Q: What is the target, and where does the binder sit on it?

A: It is a Fic/DOC family protein from Rhodococcus. The site spans several helices and adjoining loops, mixing acidic side chains with arginines and small hydrophobic patches. All structures here are modeled, so every effect on binding is a prediction rather than a measurement.

Q: Here is the target sequence: MDGHFDVAHLQAIHRHLLGDLYEWAGEIRTIDTAPGDLGILHDPPAAIPAELDRVFADINSGVYVNHHSHEAFVQDLAGHWGDLTRVHPFVDGNSRTQRVFFDQLARDVGWAIEWRELSVDAVQAACNFAYVDGGTLLADLLRPRSNPSLKFPRTPSLPHPVAGP

The starting binder is this nanobody: EVQLVESGGGVVQPGGSLRLSCAASGFEFYFFYMSWVRQAPGKGPEWVSSIGRSGVNALYADSVKGRFTISRDNSKNTLYLQMNSLRPEDTALYYCARDLRYGGTWYNDVSSQGTLVTVSS

Here is the predicted structure of the unmutated complex.
């Protein structure tokens, strides 16, 4: 699923993943939700549109394009991932949708997340801890488990004239 | 230890300019939204401006919009407020704060002590 890494892109991923299960796939929730049973609420539904606009303006501000360092990538990704976890725009399926979205974003800007080295539950717990640490734990999980990758196109190029015979 | 230490306050004539700085230590500055708040003599705190992680998402109170500019330098762990076209009503104690957003509510969970800005002839 390709897109512009905006709200519509996130919604399209959710619709693609959950469209066969739920008629509301891709729709922003109108009810309160909370992480686990702690009694702490995600953002109220009325605030979700404005908060999504704020988060995606930051995602699309050039921070991923203007920086090549691994540390900057990890910090930006973890911060934005924690923000979306707080916002929690859908009734359900947020965690899987966010994993797909941020995997796509990472690949687009030249980084591969090593999912084989990550527990989904650990990632979710770190995302929830971002309420208090801003994303620090999530960054710590991602740092040793993200590596440089090739960017577009995905089709292997011909033997590069410089690297070829 | 989490600390915010501001500087740059002083006395300035109406129409003048000042630049406030806020040095952060003891936490991962990059991950936090940051704000400037002011408190005029005899009044309650007034939110002035906030800025997102990357420095792109800046918001301003109507009373300062167009005159004040918030910025941050994440490599130096420093928050700034450039104040131009200062007016006597801008006289206040200015302090910086680290923001948390929790259940849709903003908190200034750590604040600096404040630097006095006086705008008078």
């Amino acid at each position: 699923m390709d897109g512009h890494f905006d709200v519509a892109h996130l919604q399209a991923i959710h619709r693609h993943l959950l469209g066969d299960l739920y008629e509301w796939a891709g729709e922003i929730r109108t009810i309160d939700t909370a992480p686990g049973d702690l009694g702490i609420l995600h953002d109220p539904p009325a605030a979700i549109p404005a908060e999504l606009d704020r988060v995606f303006a930051d995602i699309n501000s050039g921070v991923y394009v203007n920086h090549h360092s691994h540390e900057a990538f990890v910090q930006d990704l973890a911060g934005h991932w924690g923000d979306l976890t707080r916002v929690h725009p859908f009734v359900d399926g947020n965690s899987r949708t966010q994993r797909v979205f941020f995997d796509q974003l990472a690949r687009d800007v030249g980084w591969a997340i090593e999912w084989r080295e990550l527990s989904v539950d650990a990632v979710q717990a770190a995302c929830n801890f971002a309420y208090v640490d801003g994303g620090t734990l999530l960054a710590d999980l991602l740092r040793p488990r993200s590596n440089p990758s090739l960017k577009f196109p995905r089709t292997p190029s011909l033997p590069h004239p410089v690297a070829g015979p | 230890e989490v600390q915010l230490v501001e500087s740059g306050g002083g006395v300035v004539q109406p129409g003048g300019s000042l630049r406030l700085s806020c040095a952060a230590s003891g936490f991962e500055f990059y991950f936090f939204y940051m704000s400037w708040v002011r408190q005029a003599p005899g009044k309650g705190p007034e939110w002035v401006s906030s800025i997102g992680r990357s420095g792109v998402n800046a918001l301003y109170a109507d009373s300062v919009k167009g005159r004040f500019t918030i910025s941050r330098d994440n490599s130096k762990n420093t928050l700034y407020l450039q104040m131009n076209s200062l007016r006597p009503e801008d006289t206040a104690l200015y302090y910086c704060a680290r923001d948390l957003r929790y259940g849709g509510t903003w908190y200034n969970d750590v604040s600096s002590q404040g630097t006095l800005v006086t705008v008078s002839s």

How do they meet?

A: Numbering runs sequentially along each chain, without an antibody scheme. In the binder's first binding loop, CDR1, Tyr30 and Phe31 lie against target Gln75. CDR2's Arg53 forms a salt bridge with target Asp83, and CDR3's Arg101 pairs with target Asp43 and Glu51. Each variant is compared with the baseline, the best design so far.

Q: Is Y30K predicted to weaken or strengthen binding?

A: Neither; it's about steady, and the baseline stays. Tyr30 rests against target Gln75 and Asp76 and hydrogen-bonds to the latter. Lysine keeps the Gln75 contact and forms a salt bridge with Asp76, apparently an even trade.

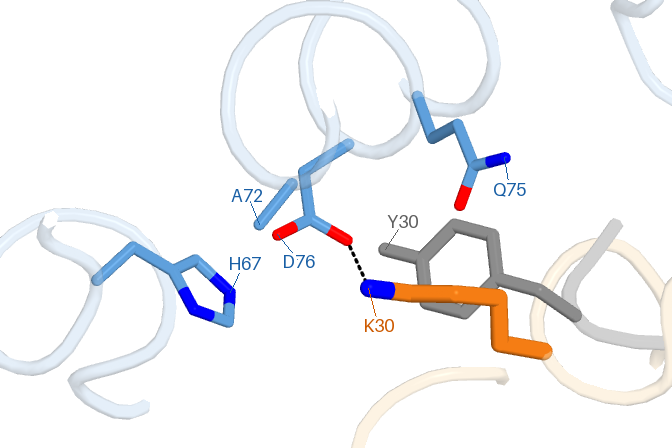
Y30K is shown with the old side chain gray, the new one orange, and target residues including Gln75 and Asp76 blue. Here and below, any dashes link polar atoms that lie close in one sampled model; only those that persist from model to model count as bonds in the text.

Q: How does the G103S variant stack up against the baseline on predicted binding?

A: Roughly level, so it isn't kept. In CDR3, Gly103 grazes target Leu41 and Pro44; serine instead skims Glu51 and Arg54 as the binder shifts. New contacts with target Arg54 and Arg86 may offset binder Arg101 losing its salt bridge to Glu51.

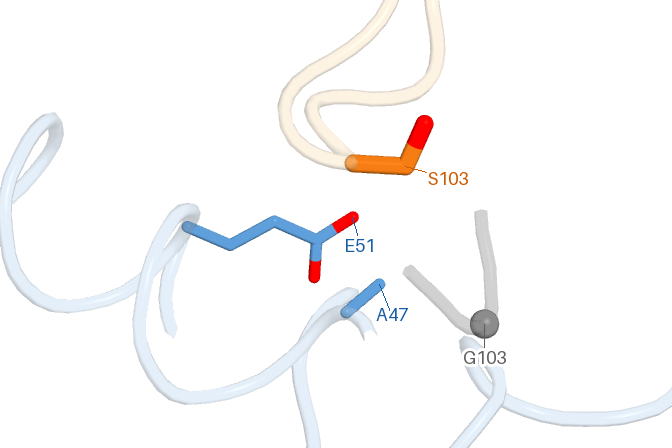
G103S is shown near target Ala47 and Glu51, with the old binder laid onto the new pose.

Q: Do the models say Y102I raises, lowers or preserves binding?

A: It raises it, and this becomes the baseline. Tyr102 contacts target Ile40 and Tyr131, while isoleucine keeps only Ile40. A compact aliphatic side chain may suit that hydrophobic neighbor, but the contacts alone don't explain the gain.

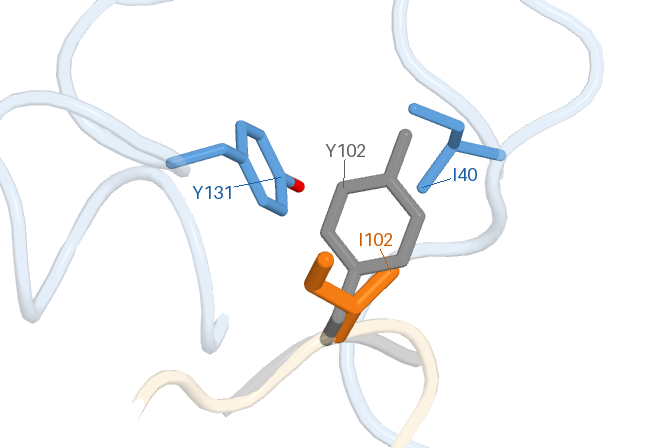
Y102I is shown beside target Ile40 and Tyr131.

Q: With R53Y and L59Y together, what outcome would you anticipate?

A: A large predicted decline, and the pair is dropped. Arg53 pairs with target Asp83 and hydrogen-bonds to the Gly79 backbone, while Leu59 only brushes target Arg54. The variant cannot be placed reliably. Losing the charge pair is a plausible cause, though neither change is isolated.

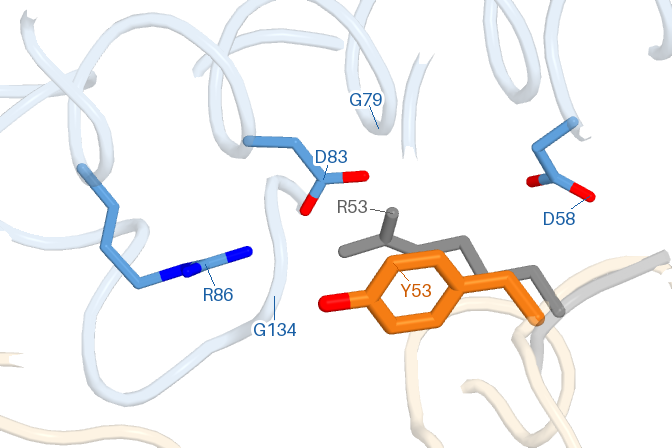
R53Y is shown near target Gly79 and Asp83, with the variant laid onto the earlier design's pose.

Q: Is predicted binding better after G104V, or not?

A: Not. It's far worse, so glycine stays. Gly104 hardly meets target Asp43 and Pro44, yet valine leaves no dependable binding arrangement. CDR3 may need glycine's backbone freedom or small size here.

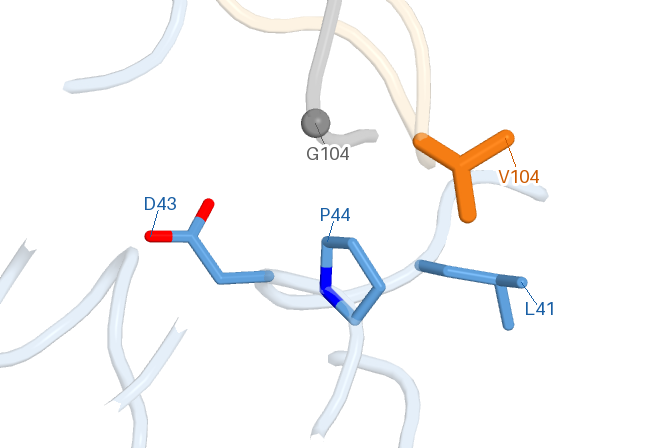
G104V is shown with target Leu41, Asp43 and Pro44.

Q: Is the variant with Y30T and S54N predicted to bind more strongly?

A: No, it appears to bind more weakly and is set aside. Threonine hydrogen-bonds to target Gln75 but gives up tyrosine's packing and its bond to Asp76. In CDR2, Asn54 still bonds to target Asp58 and reaches Val63, but lacks Ser54's backbone hydrogen bond. Either loss could matter.

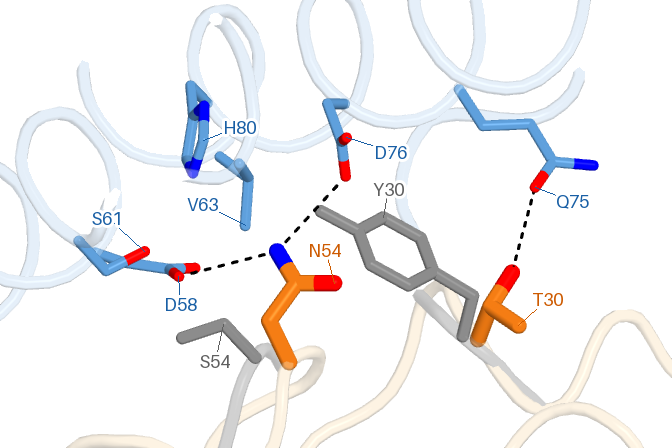
Y30T and S54N are shown with target Asp58, Val63, Gln75 and Asp76.

Q: With Ile102 in place, does Y30K weaken or strengthen modeled binding?

A: Neither; it's about steady again, and Tyr30 stays. Lysine once more swaps a hydrogen bond to target Asp76 for a salt bridge. Elsewhere, binder Phe32 and Arg53 gain contacts with target Val132 and Gly134, while binder Phe31 loses target Ala78.

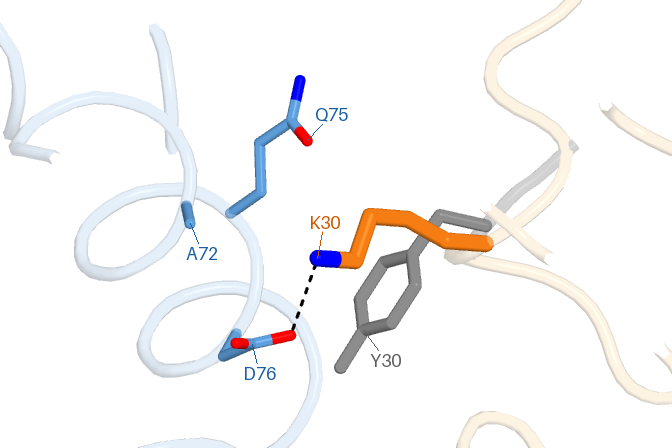
Y30K is shown beside target Ala72, Gln75 and Asp76.

Q: How does N57Y plus G104P stack up against the baseline?

A: Far behind it in predicted binding, so neither is kept. Asn57 lies against target Arg54 and hydrogen-bonds to its backbone, whereas the variant has no trustworthy placement. Tyrosine might crowd that helix, or proline might distort CDR3.

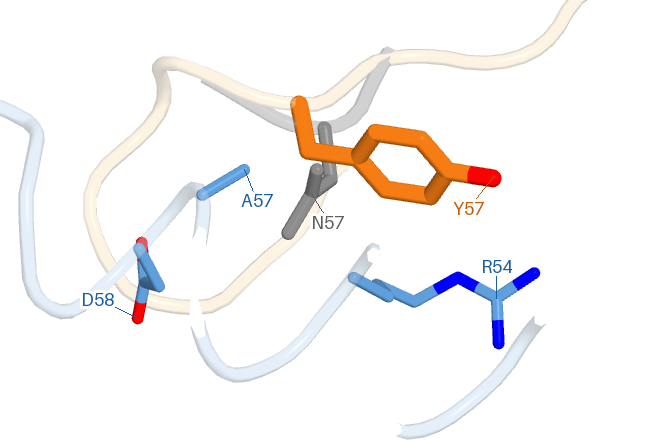
N57Y is shown near target Arg54, Ala57 and Asp58, with the variant laid onto the earlier design's pose.

Q: Does A58T with G103S raise, lower or preserve predicted binding?

A: It raises it greatly, and both join the baseline. Where Gly103 makes only glancing contact, serine hydrogen-bonds to the backbone of target Leu41. Binder position 58 has no lasting target contact before or after. Binder Val56 gains target Ala57, and binder Tyr33 loses target Arg54. The new bond may anchor CDR3, but G103S alone is level in the starting design, so the credit stays with the pair.

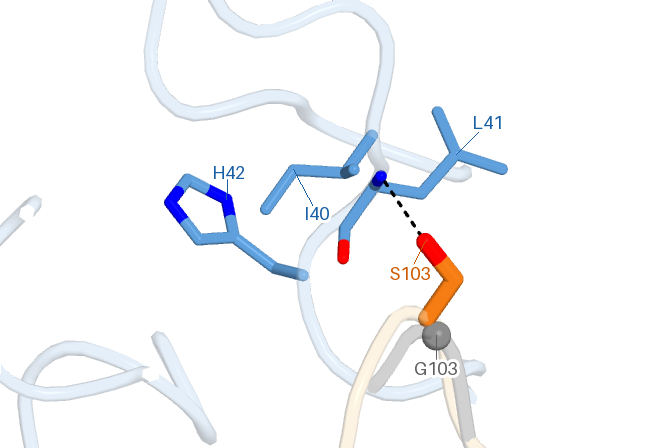
G103S is shown with target Ile40, Leu41 and His42.

Q: What would you anticipate from Y30N with S54D?

A: A steep decline in predicted binding, leaving the baseline as it is. No reliable complex emerges. Ser54 hydrogen-bonds to target Asp58, so aspartate there could bring like charges together, and asparagine may lose Tyr30's hold on target Gln75 and Asp76.

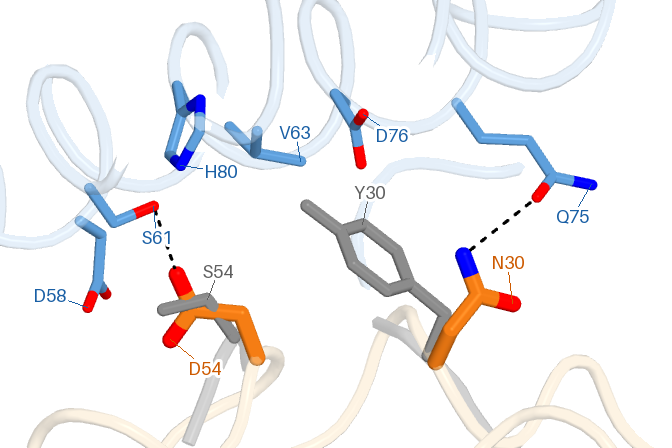
Y30N and S54D are shown with target Asp58, Ser61, Gln75 and Asp76.

Q: Is binding expected to be better after Y30N and L100W, or not?

A: Not. It's far worse, and both are dropped. In the baseline, Leu100 nestles against target Val132 and Tyr30 bonds to target Asp76. Tryptophan may be too bulky or asparagine too short, but the variant's position is too uncertain to tell.

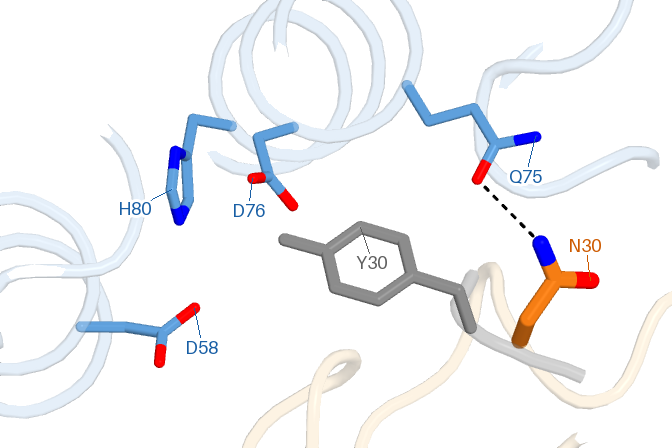
Y30N is shown near target Gln75, Asp76 and His80.

Q: Is the variant with S54G and R101H predicted to bind more strongly?

A: No, it appears far weaker and isn't kept. Glycine loses Ser54's hydrogen bonds to target Asp58. Histidine, shorter than arginine and mostly neutral, hydrogen-bonds to target Asp43 in place of the salt bridges to Asp43 and Glu51. Binder Ile102 also leaves target Ile40. These losses probably outweigh the hydrogen bonds gained elsewhere.

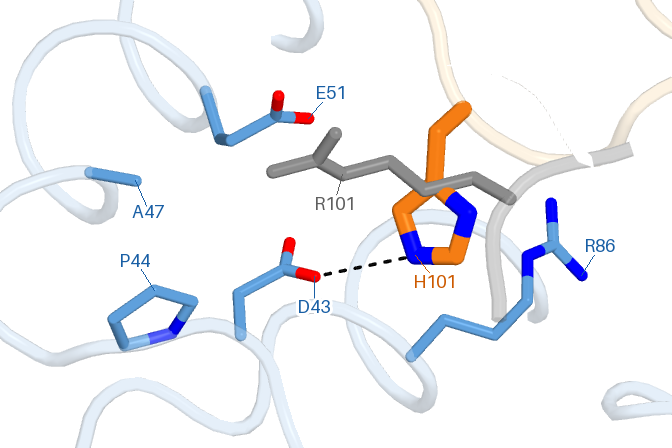
R101H is shown with target Asp43, Glu51 and Arg86.

Q: Does E28H weaken or strengthen predicted binding?

A: Neither; it's about steady, so Glu28 stays. Glutamate only skirts target Gln75 and Thr136, while histidine settles against Thr136. Binder Tyr30 meanwhile lets go of target Asp76 and hydrogen-bonds to Gln75, so gains and losses may cancel.

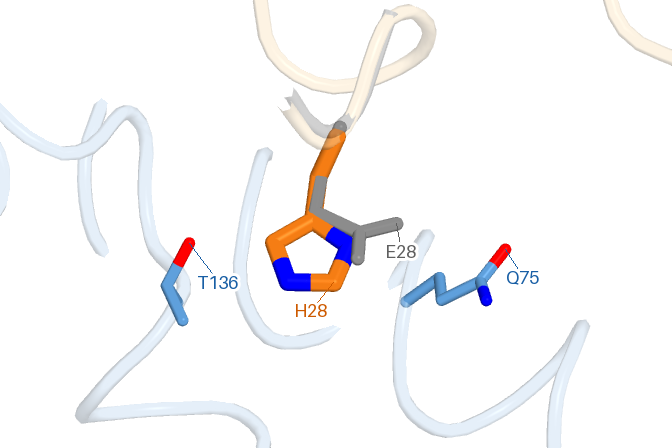
E28H is shown beside target Gln75 and Thr136.

Q: How does Y30N plus G104S compare with the baseline?

A: Far behind it in predicted binding, and it is discarded. With no credible placement, the fate of Tyr30's contacts with target Gln75 and Asp76 is unclear. The result fits a need for Gly104, but Y30N also recurs in poor variants and could contribute.

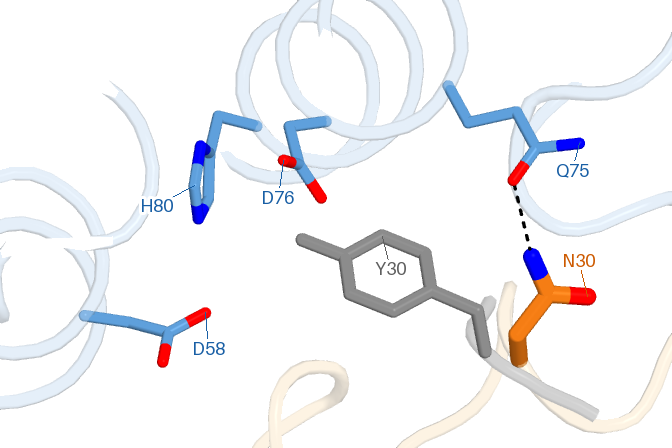
Y30N is shown with target Asp58, Gln75, Asp76 and His80.

Q: Does Y30K with F31L raise, lower or preserve computed binding?

A: It raises it, and both are carried forward. Lys30 forms its salt bridge with target Asp76. Leu31 keeps phenylalanine's contacts with target Gln75 and Gly134 through Thr136, but not Ala78 or Gly79. Binder Glu28 gains a hydrogen bond to target Gln75. Since Y30K alone is level on earlier baselines, leucine or the combination may let CDR1 sit better.

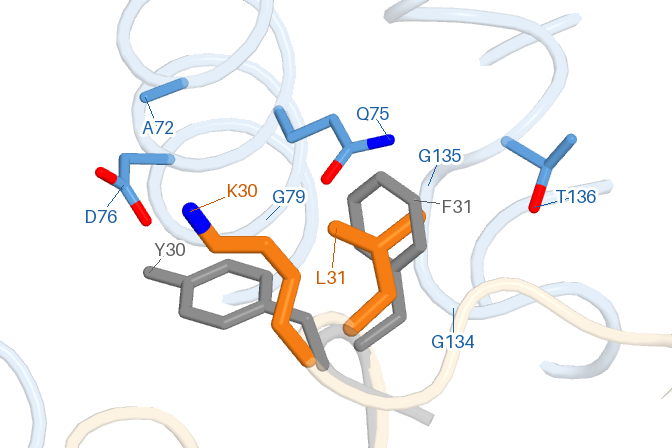
Y30K and F31L are shown with target Gln75, Asp76, Gly134 and Thr136.

Q: What outcome would you expect from E28I with L31V?

A: A decline in predicted binding, so the baseline holds. Isoleucine lies against target Gln75 and Thr136 but cannot replace Glu28's hydrogen bond. Valine, shorter than leucine, keeps target Gln75 and Gly134 but loses Gly135 and Thr136. Either could be responsible.

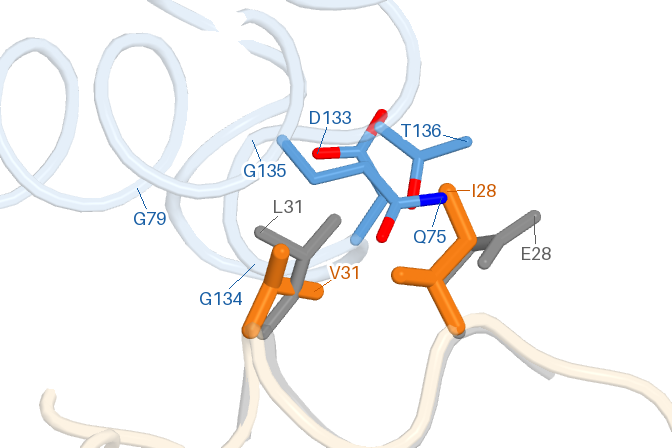
E28I and L31V are shown with target Gln75, Gly134, Gly135 and Thr136.

Q: Is modeled binding better after G55K, or not?

A: Not. It's worse, and glycine stays. Gly55 lightly touches target Asp58, but lysine finds no stable partner despite that nearby acid, and binder Lys30 loses its packing with target Gln75. Glycine may better suit the shape of CDR2.

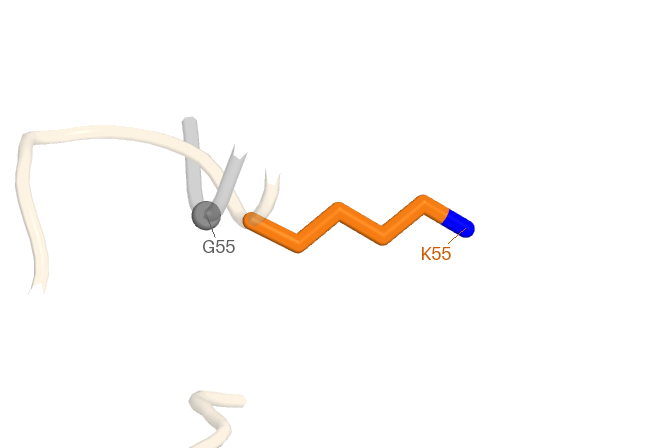
G55K is shown with no target residue close enough to be drawn.

Q: Is the V56Y variant predicted to bind more strongly?

A: No, it appears to bind more weakly, so valine stays. Both side chains rest against target Ala57 and Ser61, and the contacts don't explain the decline.

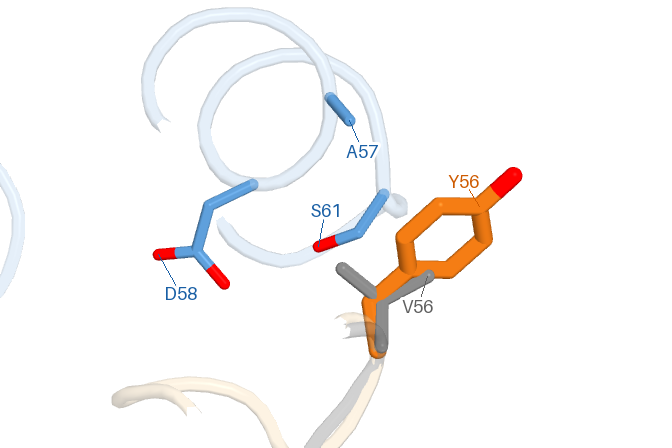
V56Y is shown beside target Ala57, Asp58 and Ser61.

Q: Which design comes out best overall?

A: The one carrying Y30K, F31L, A58T, Y102I and G103S. It is predicted to bind far better than the start, with a confidently modeled interface.

Its sequence is: EVQLVESGGGVVQPGGSLRLSCAASGFEFKLFYMSWVRQAPGKGPEWVSSIGRSGVNTLYADSVKGRFTISRDNSKNTLYLQMNSLRPEDTALYYCARDLRISGTWYNDVSSQGTLVTVSS

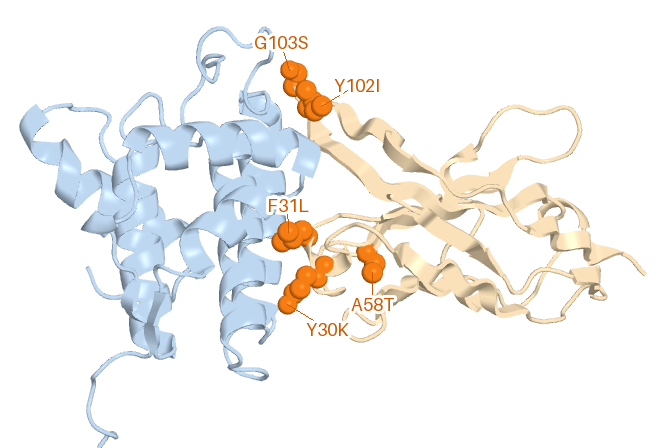
The whole final complex is shown with the target pale blue, the binder pale orange, and side chains that differ from the start as orange spheres.

Q: What does this target want from a binder?

A: The predictions favor long, positive side chains that reach its acids: binder Arg53 for target Asp83, and binder Arg101 for target Asp43 and Glu51. At binder position 30, lysine and tyrosine serve target Asp76 about equally. The best design adds hydrogen bonds from binder Glu28, Ser54, Asn57 and Ser103 to target Gln75, Asp58, and the backbones of Arg54 and Leu41, respectively.

For packing, they favor moderate aliphatic side chains: binder Leu31 against target Gly134 through Thr136, and binder Val56, Leu100 and Ile102 against target Ala57, Val132 and Ile40.

In the binder, they disfavor valine for Gly104, lysine for Gly55 and tyrosine for Val56. On the weaker evidence of paired changes, they also argue against replacing Arg53, Ser54 or Arg101, or putting a short polar side chain at position 30.